Mutating a Minibinder Against a Pilus Assembly Protein

The target, a pilus assembly protein from Pseudomonadota or possibly one domain of it: MKYLCRKLFTAASIAASLFAANAHASIVIAGTRVIFPANEREVTIKLTNDGQTPALVQTWIDKGDANTSPEKIDAPFTVTPSMFRVDPGNGQTLRLIYTKEPLAQDKETMFWLNVLEVPPKAENAEDASRLQLAFRTRIKVFFRPQNLPGKADEAPVQTKWQVVRDGKGYALKATNPTPYFVNLGSVTLRSGGKALDAGAGYIKPGDSALFPVQGLTAGAEPGAEVDYTSINDWGGGIKATQPVSSGKNTP

The starting binder, 63 residues long: ENIIEAKSPKGNEIEIYLDDDDNPYYKVIVLHKKKGKRIEKTFKTKEEAMKFIEEELEKLAKQ

A model of the two together, with the target as the first chain:
Amino acid sequence: MKYLCRKLFTAASIAASLFAANAHASIVIAGTRVIFPANEREVTIKLTNDGQTPALVQTWIDKGDANTSPEKIDAPFTVTPSMFRVDPGNGQTLRLIYTKEPLAQDKETMFWLNVLEVPPKAENAEDASRLQLAFRTRIKVFFRPQNLPGKADEAPVQTKWQVVRDGKGYALKATNPTPYFVNLGSVTLRSGGKALDAGAGYIKPGDSALFPVQGLTAGAEPGAEVDYTSINDWGGGIKATQPVSSGKNTP
Amino acid sequence: ENIIEAKSPKGNEIEIYLDDDDNPYYKVIVLHKKKGKRIEKTFKTKEEAMKFIEEELEKLAKQ
């Protein structure tokens, strides 16, 4: 075997190792959202390390601004533990604790749980020559007062839909008359034999949201409908179709 | 929402947002911190989105 061939083989193995470094987080949160009943003092969330190396994890709650530093956030919850290590194949249970700061009692309020997998500290020259990766997951937390009218799983079908002008194009305006958040994983306008993507999002209790419709340049045709998938408390998708509530007299 | 914060040995940084939250599509946003450059792409499958993310990380590793 020529000396040069062994050197080339070794270099290729090292390069393949670097490119094989995963772009996937090791920490997995059980569930895609958290329901916090207002009469509870705490709820629990399970994390697991599904990776092959130990992970250092930081957790906190934010109020909707993903870029605010954790130490500057004044949310009515504490997450414990806020910093910890999880070995491969092991888990950690988080306690999300309500601090009793007053929240609306006639509608849901939304927060976000953050889970940051912190990159390991470089300990040698080889480690220092690699990318440093940190993985952060944010999931919704719904603070739910007791005795709200109706049921959360009935809220999506109560949404009212209309097409409105939005800049140079058009959007679906969705109005949520309920005290629950309406969470929509997909929204599609069917108009004039076409299915036009309007994205995804959520609608605050008692409020409206705009879902810009891609490719809609002249408003909706008569008989237009909205197809949507709503997301329930367990992360399940529920498909529905509703007419666009339009009168020529609505703005 | 999933966020990858990546830093090269030379100190170049990107943030990658993967929005697969309740969506039938996978939106990837790449922010180049020092250049202020933003790239946005949407994919029909998670495999395609992850391949794009890995390619962007490989580019960063060479910078």

The site centered on a target strand running from Gln132 to Arg138. The binder's first strand lay alongside it, with Glu1, Ile3, Glu5 and Lys7 making backbone hydrogen bonds to target Arg138, Arg136, Ala134 and Gln132, respectively. The binder's helix covered target Ala23, His24, Leu131 and Leu133, while a binder loop carrying Asp22 and Pro24 reached target Ile231 and Ser186.

All structures and outcomes here were computed, not measured, so any effect on binding is a prediction that may be mistaken. Each step mutated the best binder so far, called the incumbent, and was compared with it.

1. The first step combined Glu1→Gly, Ile3→Leu and Lys7→Leu. All three original residues paired with the target backbone; Glu1 also formed a salt bridge with target Arg138, and Ile3 rested against target Arg136. The modelled interface deteriorated sharply, and the starting design remained the incumbent. No reliable binding pose emerged. Glycine's flexibility and the loss of a β-branched isoleucine may have loosened the pairing strand, although the mutations could not be judged separately.

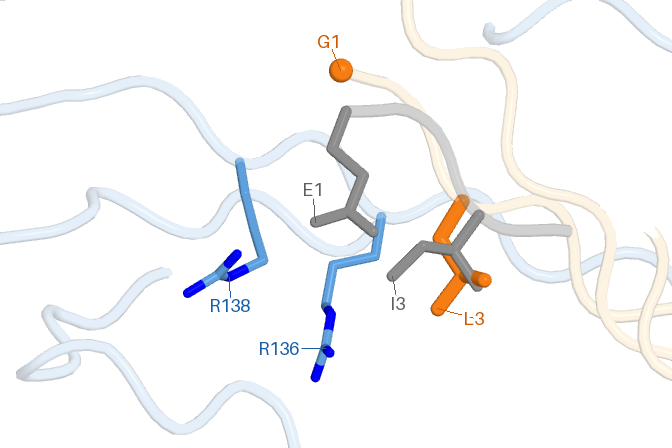
Ile3→Leu and Glu1→Gly beside target Arg136 and Arg138, with old side chains in gray, new ones in orange and target residues in blue. Throughout, dashed lines are the polar contacts of just the one model drawn; the description keeps to bonds found in a majority of the models.

2. Glu5→Tyr changed a mid-strand residue whose only contact was a backbone hydrogen bond to target Ala134. The variant outperformed the starting design by a wide margin in silico and became the incumbent. Tyr5 kept that bond, packed against target Leu116, Ala134 and Arg136, and hydrogen-bonded to the arginine. Binder Glu54 also gained contact with target Ala23. Tyrosine probably suited this spot because its ring could cover nonpolar surface while its hydroxyl remained available for polar interactions.

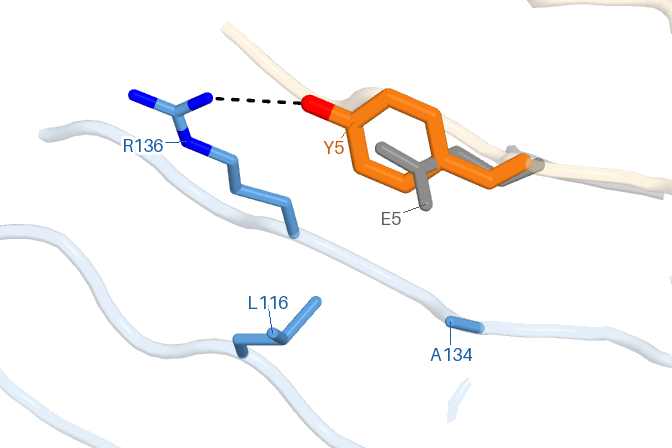
Glu5→Tyr with target Leu116, Ala134 and Arg136.

3. Tyr5→Leu removed that ring, alongside Asp22→Val and Glu58→Lys. Asp22 had formed salt bridges with target Arg33 and Lys140, bonded to the backbone of Gly185 and touched Ile231; Glu58, in the helix, had leaned on target Phe19. Predicted affinity was much lower, and the mutations were dropped. Leu5 retained only target Ala134, Val22 touched only target Ala200, and Lys58 found no lasting partner. The lost aromatic packing and the lost charge pairing were both plausible causes.

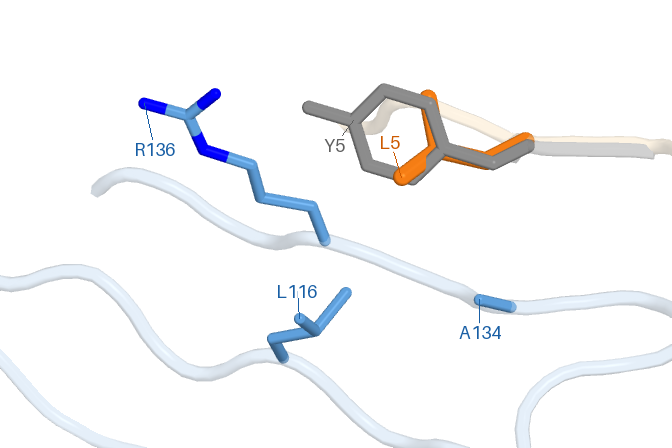
Tyr5→Leu with target Leu116, Ala134 and Arg136.

4. Lys59→Glu reversed the charge of a helix residue that had no persistent contact with the target. The modelled interface was essentially unchanged, and the incumbent stood. Glu59 likewise stayed clear of the target, which presumably explained why its charge mattered so little.

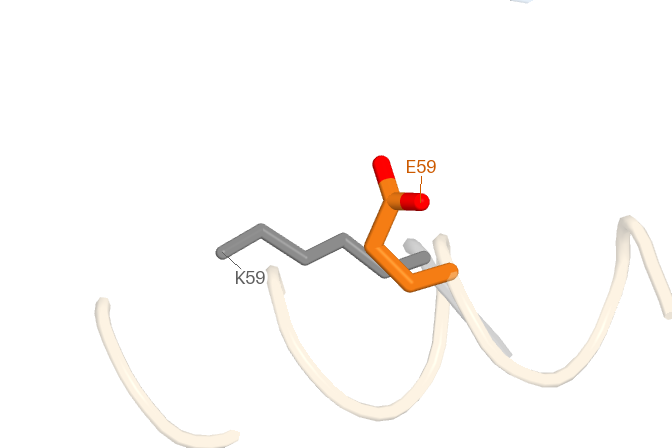
Lys59→Glu, with no target residue near enough to be drawn.

5. Asn23→Thr altered a loop residue that only grazed target Gly185, Ser186 and Ala200. In silico the variant performed on a par with the incumbent, which was retained. Thr23 settled against target Gly185, while binder Glu54 lost its contact with target Ala23. Exchanging one small polar side chain for another here apparently offered little net benefit.

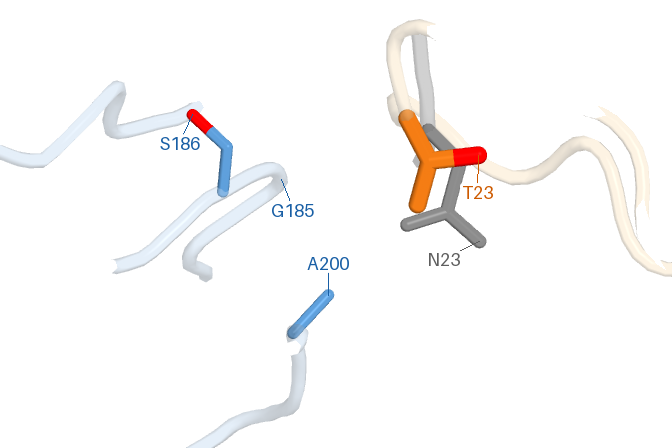
Asn23→Thr with target Gly185, Ser186 and Ala200.

6. Tyr5→Leu, Ala6→Phe and Lys7→His rewrote consecutive strand positions. Tyr5 had engaged target Leu116, Ala134 and Arg136, Ala6 had brushed target Gln132 and Leu133, and Lys7 had paired with the backbone of Gln132. This variant underperformed badly in silico and was discarded. It could not be placed on the target with confidence. Losing the tyrosine was one likely cause, and crowding by phenylalanine at position 6 was another.

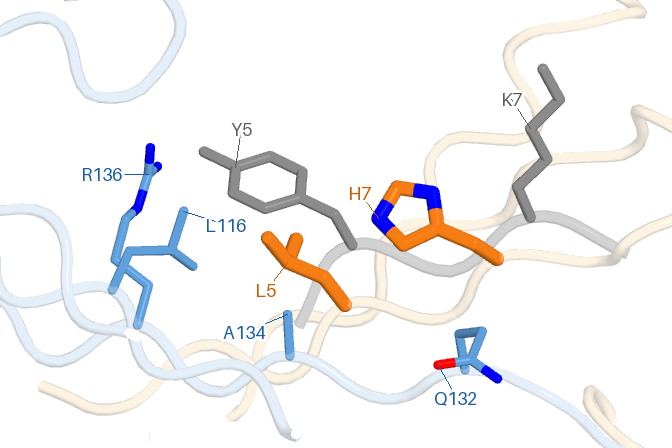
Tyr5→Leu and Lys7→His with target Leu116, Gln132, Ala134 and Arg136.

7. Glu1→Tyr replaced the terminal residue, which held target Arg138 through a backbone hydrogen bond and a salt bridge. Predicted affinity stayed about level, so the incumbent kept its place. Tyr1 preserved the backbone pairing, made a further hydrogen bond to the arginine, and packed against both it and target Trp112. Aromatic contact seemed to compensate for the salt bridge, suggesting that a negative charge was not essential here.

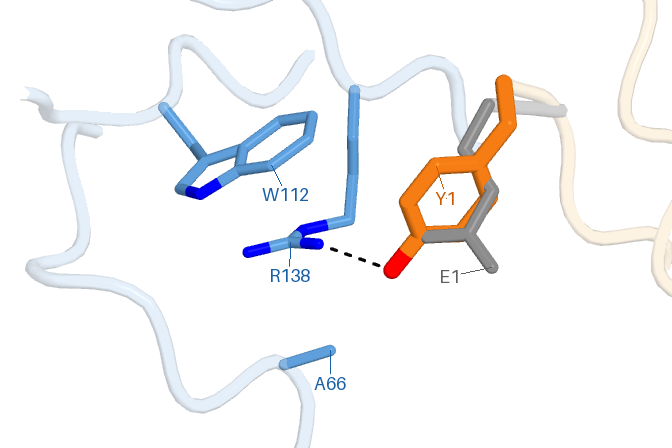
Glu1→Tyr with target Ala66, Trp112 and Arg138.

8. Ile4→Leu, Pro9→Ala and Leu60→Gly came next. Ile4 had sat against target Phe135, Pro9 against target Ser129 and Arg130, and Leu60 against target Leu131. The result was a steep deterioration of the modelled interface, and none of the mutations was kept. The binder had no dependable pose. Nonpolar contacts had been reshaped or trimmed in several places at once, and glycine may also have weakened the helix.

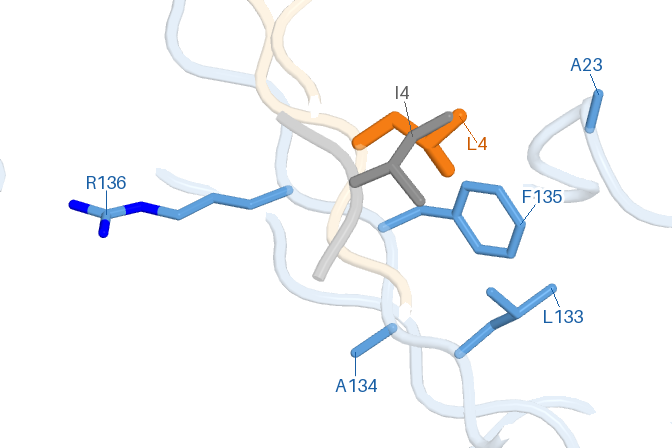
Ile4→Leu, with the variant laid onto the earlier design's pose, near target Ala23, Leu133, Ala134, Phe135 and Arg136.

9. Ala6→Tyr enlarged a small strand residue that had lightly touched target Gln132 and Leu133. Predicted affinity was far lower, leaving the incumbent in place. Tyr6 packed against target Leu131 and Leu133, but binder Leu57 and Leu60 both lost their hold on Leu131. Leu57 now met target Leu133, and binder Asn23 met target Ala200. The ring appeared to have displaced the helix from its partner, so the new contacts came at the expense of existing ones.

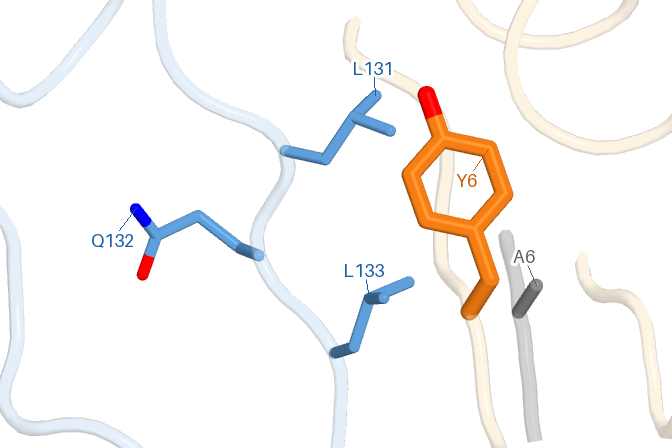
Ala6→Tyr with target Leu131, Gln132 and Leu133.

10. Asp22→Leu and Asn23→Leu were joined by Leu60→Pro. Asp22 had paired with the charges of target Arg33 and Lys140, Asn23 had skimmed target Gly185, Ser186 and Ala200, and Leu60 had covered target Leu131. The combination heavily underperformed the incumbent in silico and was set aside. No credible pose was obtained. Leucine could not supply the aspartate's salt bridges, and proline tends to break helices, so either change might have been responsible.

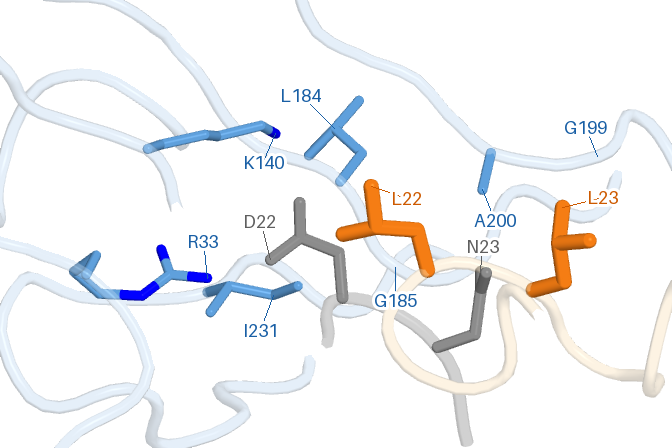
Asp22→Leu and Asn23→Leu with target Arg33, Lys140, Leu184, Gly185, Gly199, Ala200 and Ile231.

11. Asn2→Gln, Ser8→Asn and Pro24→Glu were introduced together. Asn2 had hydrogen-bonded to target Thr137, Ser8 had just reached target Leu131, and Pro24 had rested on target Ser186. The modelled interface improved, and this variant became the incumbent with all three mutations. Glu24 formed a salt bridge with target Lys239, whereas Gln2 only brushed target Arg136 and Thr137, and Asn8 remained marginal. Binder Tyr25 gained contact with target Gly199, and binder Pro9 lost target Arg130. The new charge pair was the most obvious explanation, but it was never tested alone.

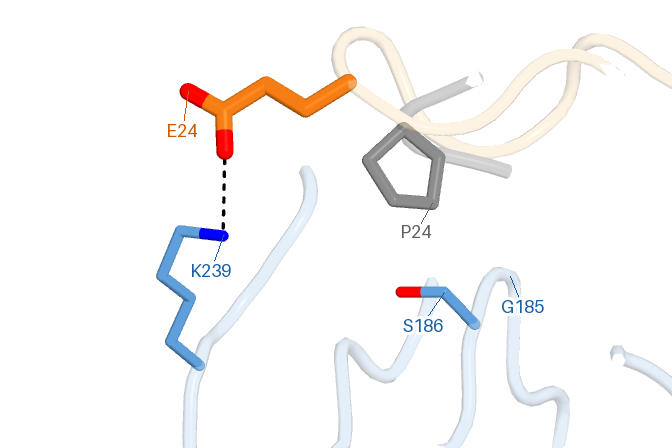
Pro24→Glu with target Gly185, Ser186 and Lys239.

12. Ile4→Asn, Lys7→Arg and Asp19→Tyr changed, respectively, the residue against target Phe135, the backbone partner of target Gln132, and a second-strand residue at the edge of target Ala200. Predicted affinity came out markedly lower, and the variant was not carried forward. Asn4 still touched Phe135, Arg7 kept the backbone bond, Tyr19 had no stable target contact, and binder Glu1 gained packing against target Arg138. These modest shifts did not explain so large a loss, although placing a polar amide against a phenyl ring may have been costly.

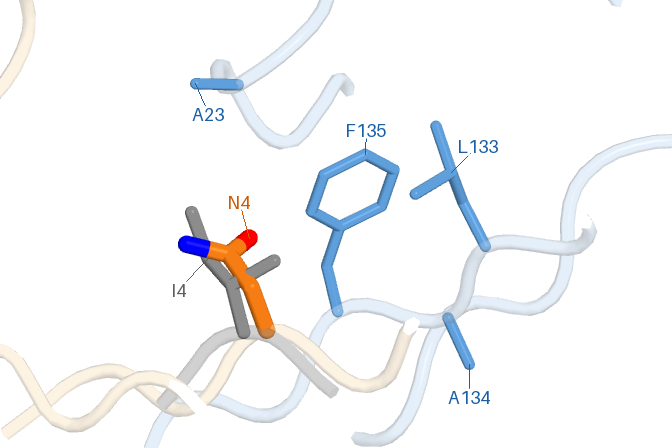
Ile4→Asn with target Ala23, Leu133, Ala134 and Phe135.

13. Ile4→Met was combined with Tyr25→Arg and Thr42→Arg. Ile4 had contacted target Phe135; Tyr25 had lain across target Ser186, Asp197 and Gly199 and hydrogen-bonded to Asp197, which Thr42 scarcely reached. The variant underperformed in silico, and the incumbent held. Both arginines formed salt bridges with target Asp197. Arg25 also kept Ser186 and bonded to target Thr188, but gave up Gly199. Met4 touched target Ala23 as well as Phe135, and binder Pro9 regained target Arg130. Perhaps the added charge pairs could not repay the loss of the tyrosine ring or of isoleucine's fit.

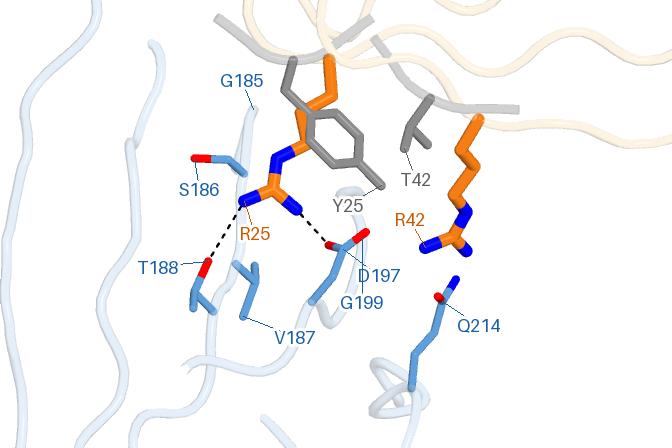
Tyr25→Arg and Thr42→Arg with target Gly185, Ser186, Val187, Thr188, Asp197, Gly199 and Gln214.

14. Ile4→Tyr, on its own, put an aromatic ring where isoleucine had met target Phe135. The modelled interface deteriorated, so isoleucine was retained. Tyr4 packed against target Ala23, Leu133 and Phe135 and hydrogen-bonded to the backbone of Ala23. Binder Pro9, Ile53 and Leu57 gained contacts with target Arg130, Ala23 and Leu133, respectively. The contacts alone did not account for the outcome. Every replacement at position 4 had removed β-branching, so isoleucine's compact shape and strand preference may have mattered more than reach.

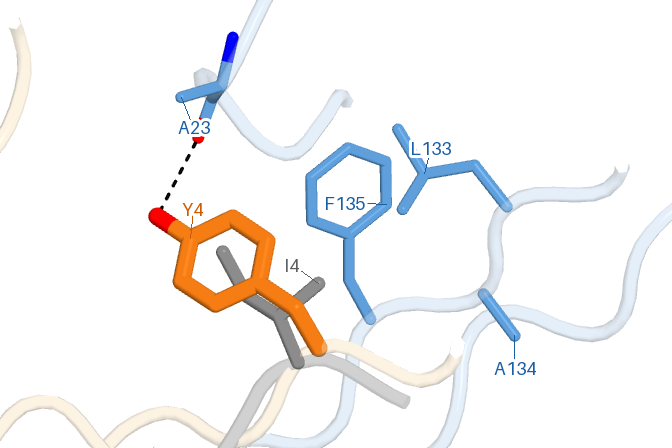
Ile4→Tyr with target Ala23, Leu133, Ala134 and Phe135.

15. Gln2→Glu, Pro9→Phe and Leu60→His affected a glancing contact with target Arg136 and Thr137, a close one with target Ser129, and the helix's packing on target Leu131. Predicted affinity was lower, and the incumbent was kept. Glu2 gained no salt bridge, Phe9 only grazed target Ser129 and Arg130, and His60 still met Leu131. A looser fit at position 9 or a more polar partner for the target leucine could have contributed.

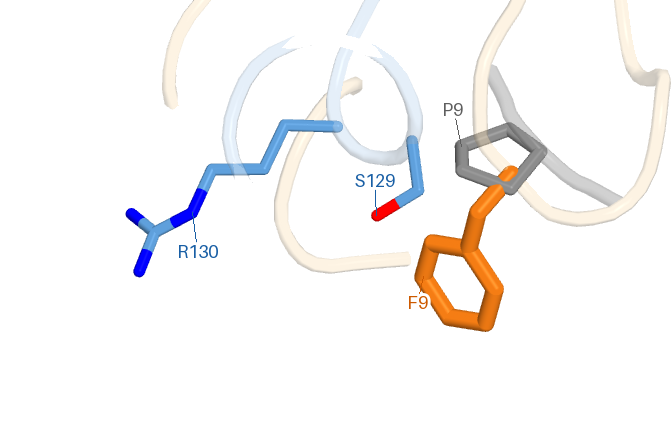
Pro9→Phe with target Ser129 and Arg130.

16. Tyr5→Gln, Lys7→Trp and Leu57→Ala were made at once. Tyr5 had packed against and bonded to target Ala134 and Arg136, Lys7 had paired with target Gln132, and Leu57 had covered target Ala23 and Leu131. In silico the variant underperformed severely and was rejected. Gln5 kept only its backbone bond, and Ala57 hardly reached Leu131. Trp7 preserved the pairing and added packing against target Gln132 and Ala134, but this apparently could not offset the losses at positions 5 and 57.

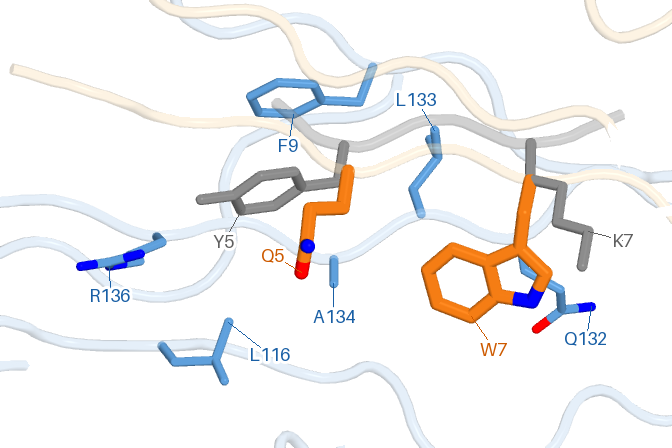
Tyr5→Gln and Lys7→Trp with target Phe9, Leu116, Gln132, Leu133, Ala134 and Arg136.

The best design overall was that of step 11, carrying Asn2→Gln, Glu5→Tyr, Ser8→Asn and Pro24→Glu: EQIIYAKNPKGNEIEIYLDDDDNEYYKVIVLHKKKGKRIEKTFKTKEEAMKFIEEELEKLAKQ

It far outperformed the starting design in silico, and its interface was predicted with confidence. In this model binder Asp21 supplied the salt bridges to target Arg33 and Lys140, while binder Asp22 hydrogen-bonded to target Ser186 and Thr229. Binder Tyr5 still engaged target Ala134 and Arg136, though no longer Leu116.

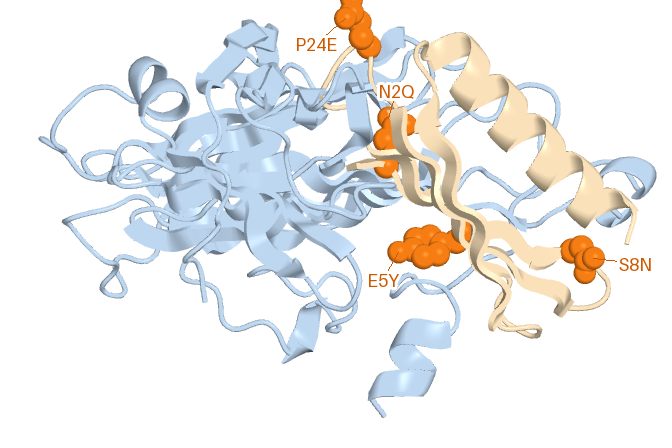
The final complex, with the target in pale blue, the binder in pale orange and side chains that differ from the start as orange spheres.

Against this target, the predictions favored an edge strand that paired with target Gln132 to Arg138 through binder positions 1, 3, 5 and 7. The single mutations gave the firmest guidance: tyrosine at position 5, over target Ala134 and Arg136; isoleucine at position 4, against target Phe135; and a small residue at position 6, leaving room for the helix. Position 1 accepted glutamate or tyrosine, and positions 23 and 59 tolerated the changes tried.

Less directly, the combined mutations pointed to leucines at positions 57 and 60 over target Leu131, proline at position 9 beside target Ser129, and tyrosine at position 25 by target Asp197. They also favored acidic residues at positions 21, 22 and 24, in the loop facing target Arg33, Lys140 and Lys239. The predictions argued against bulky rings at positions 4 and 6, hydrophobic replacements for the loop's acids, and glycine or proline in the contacting helix, and they did not reward added contacts that displaced established packing.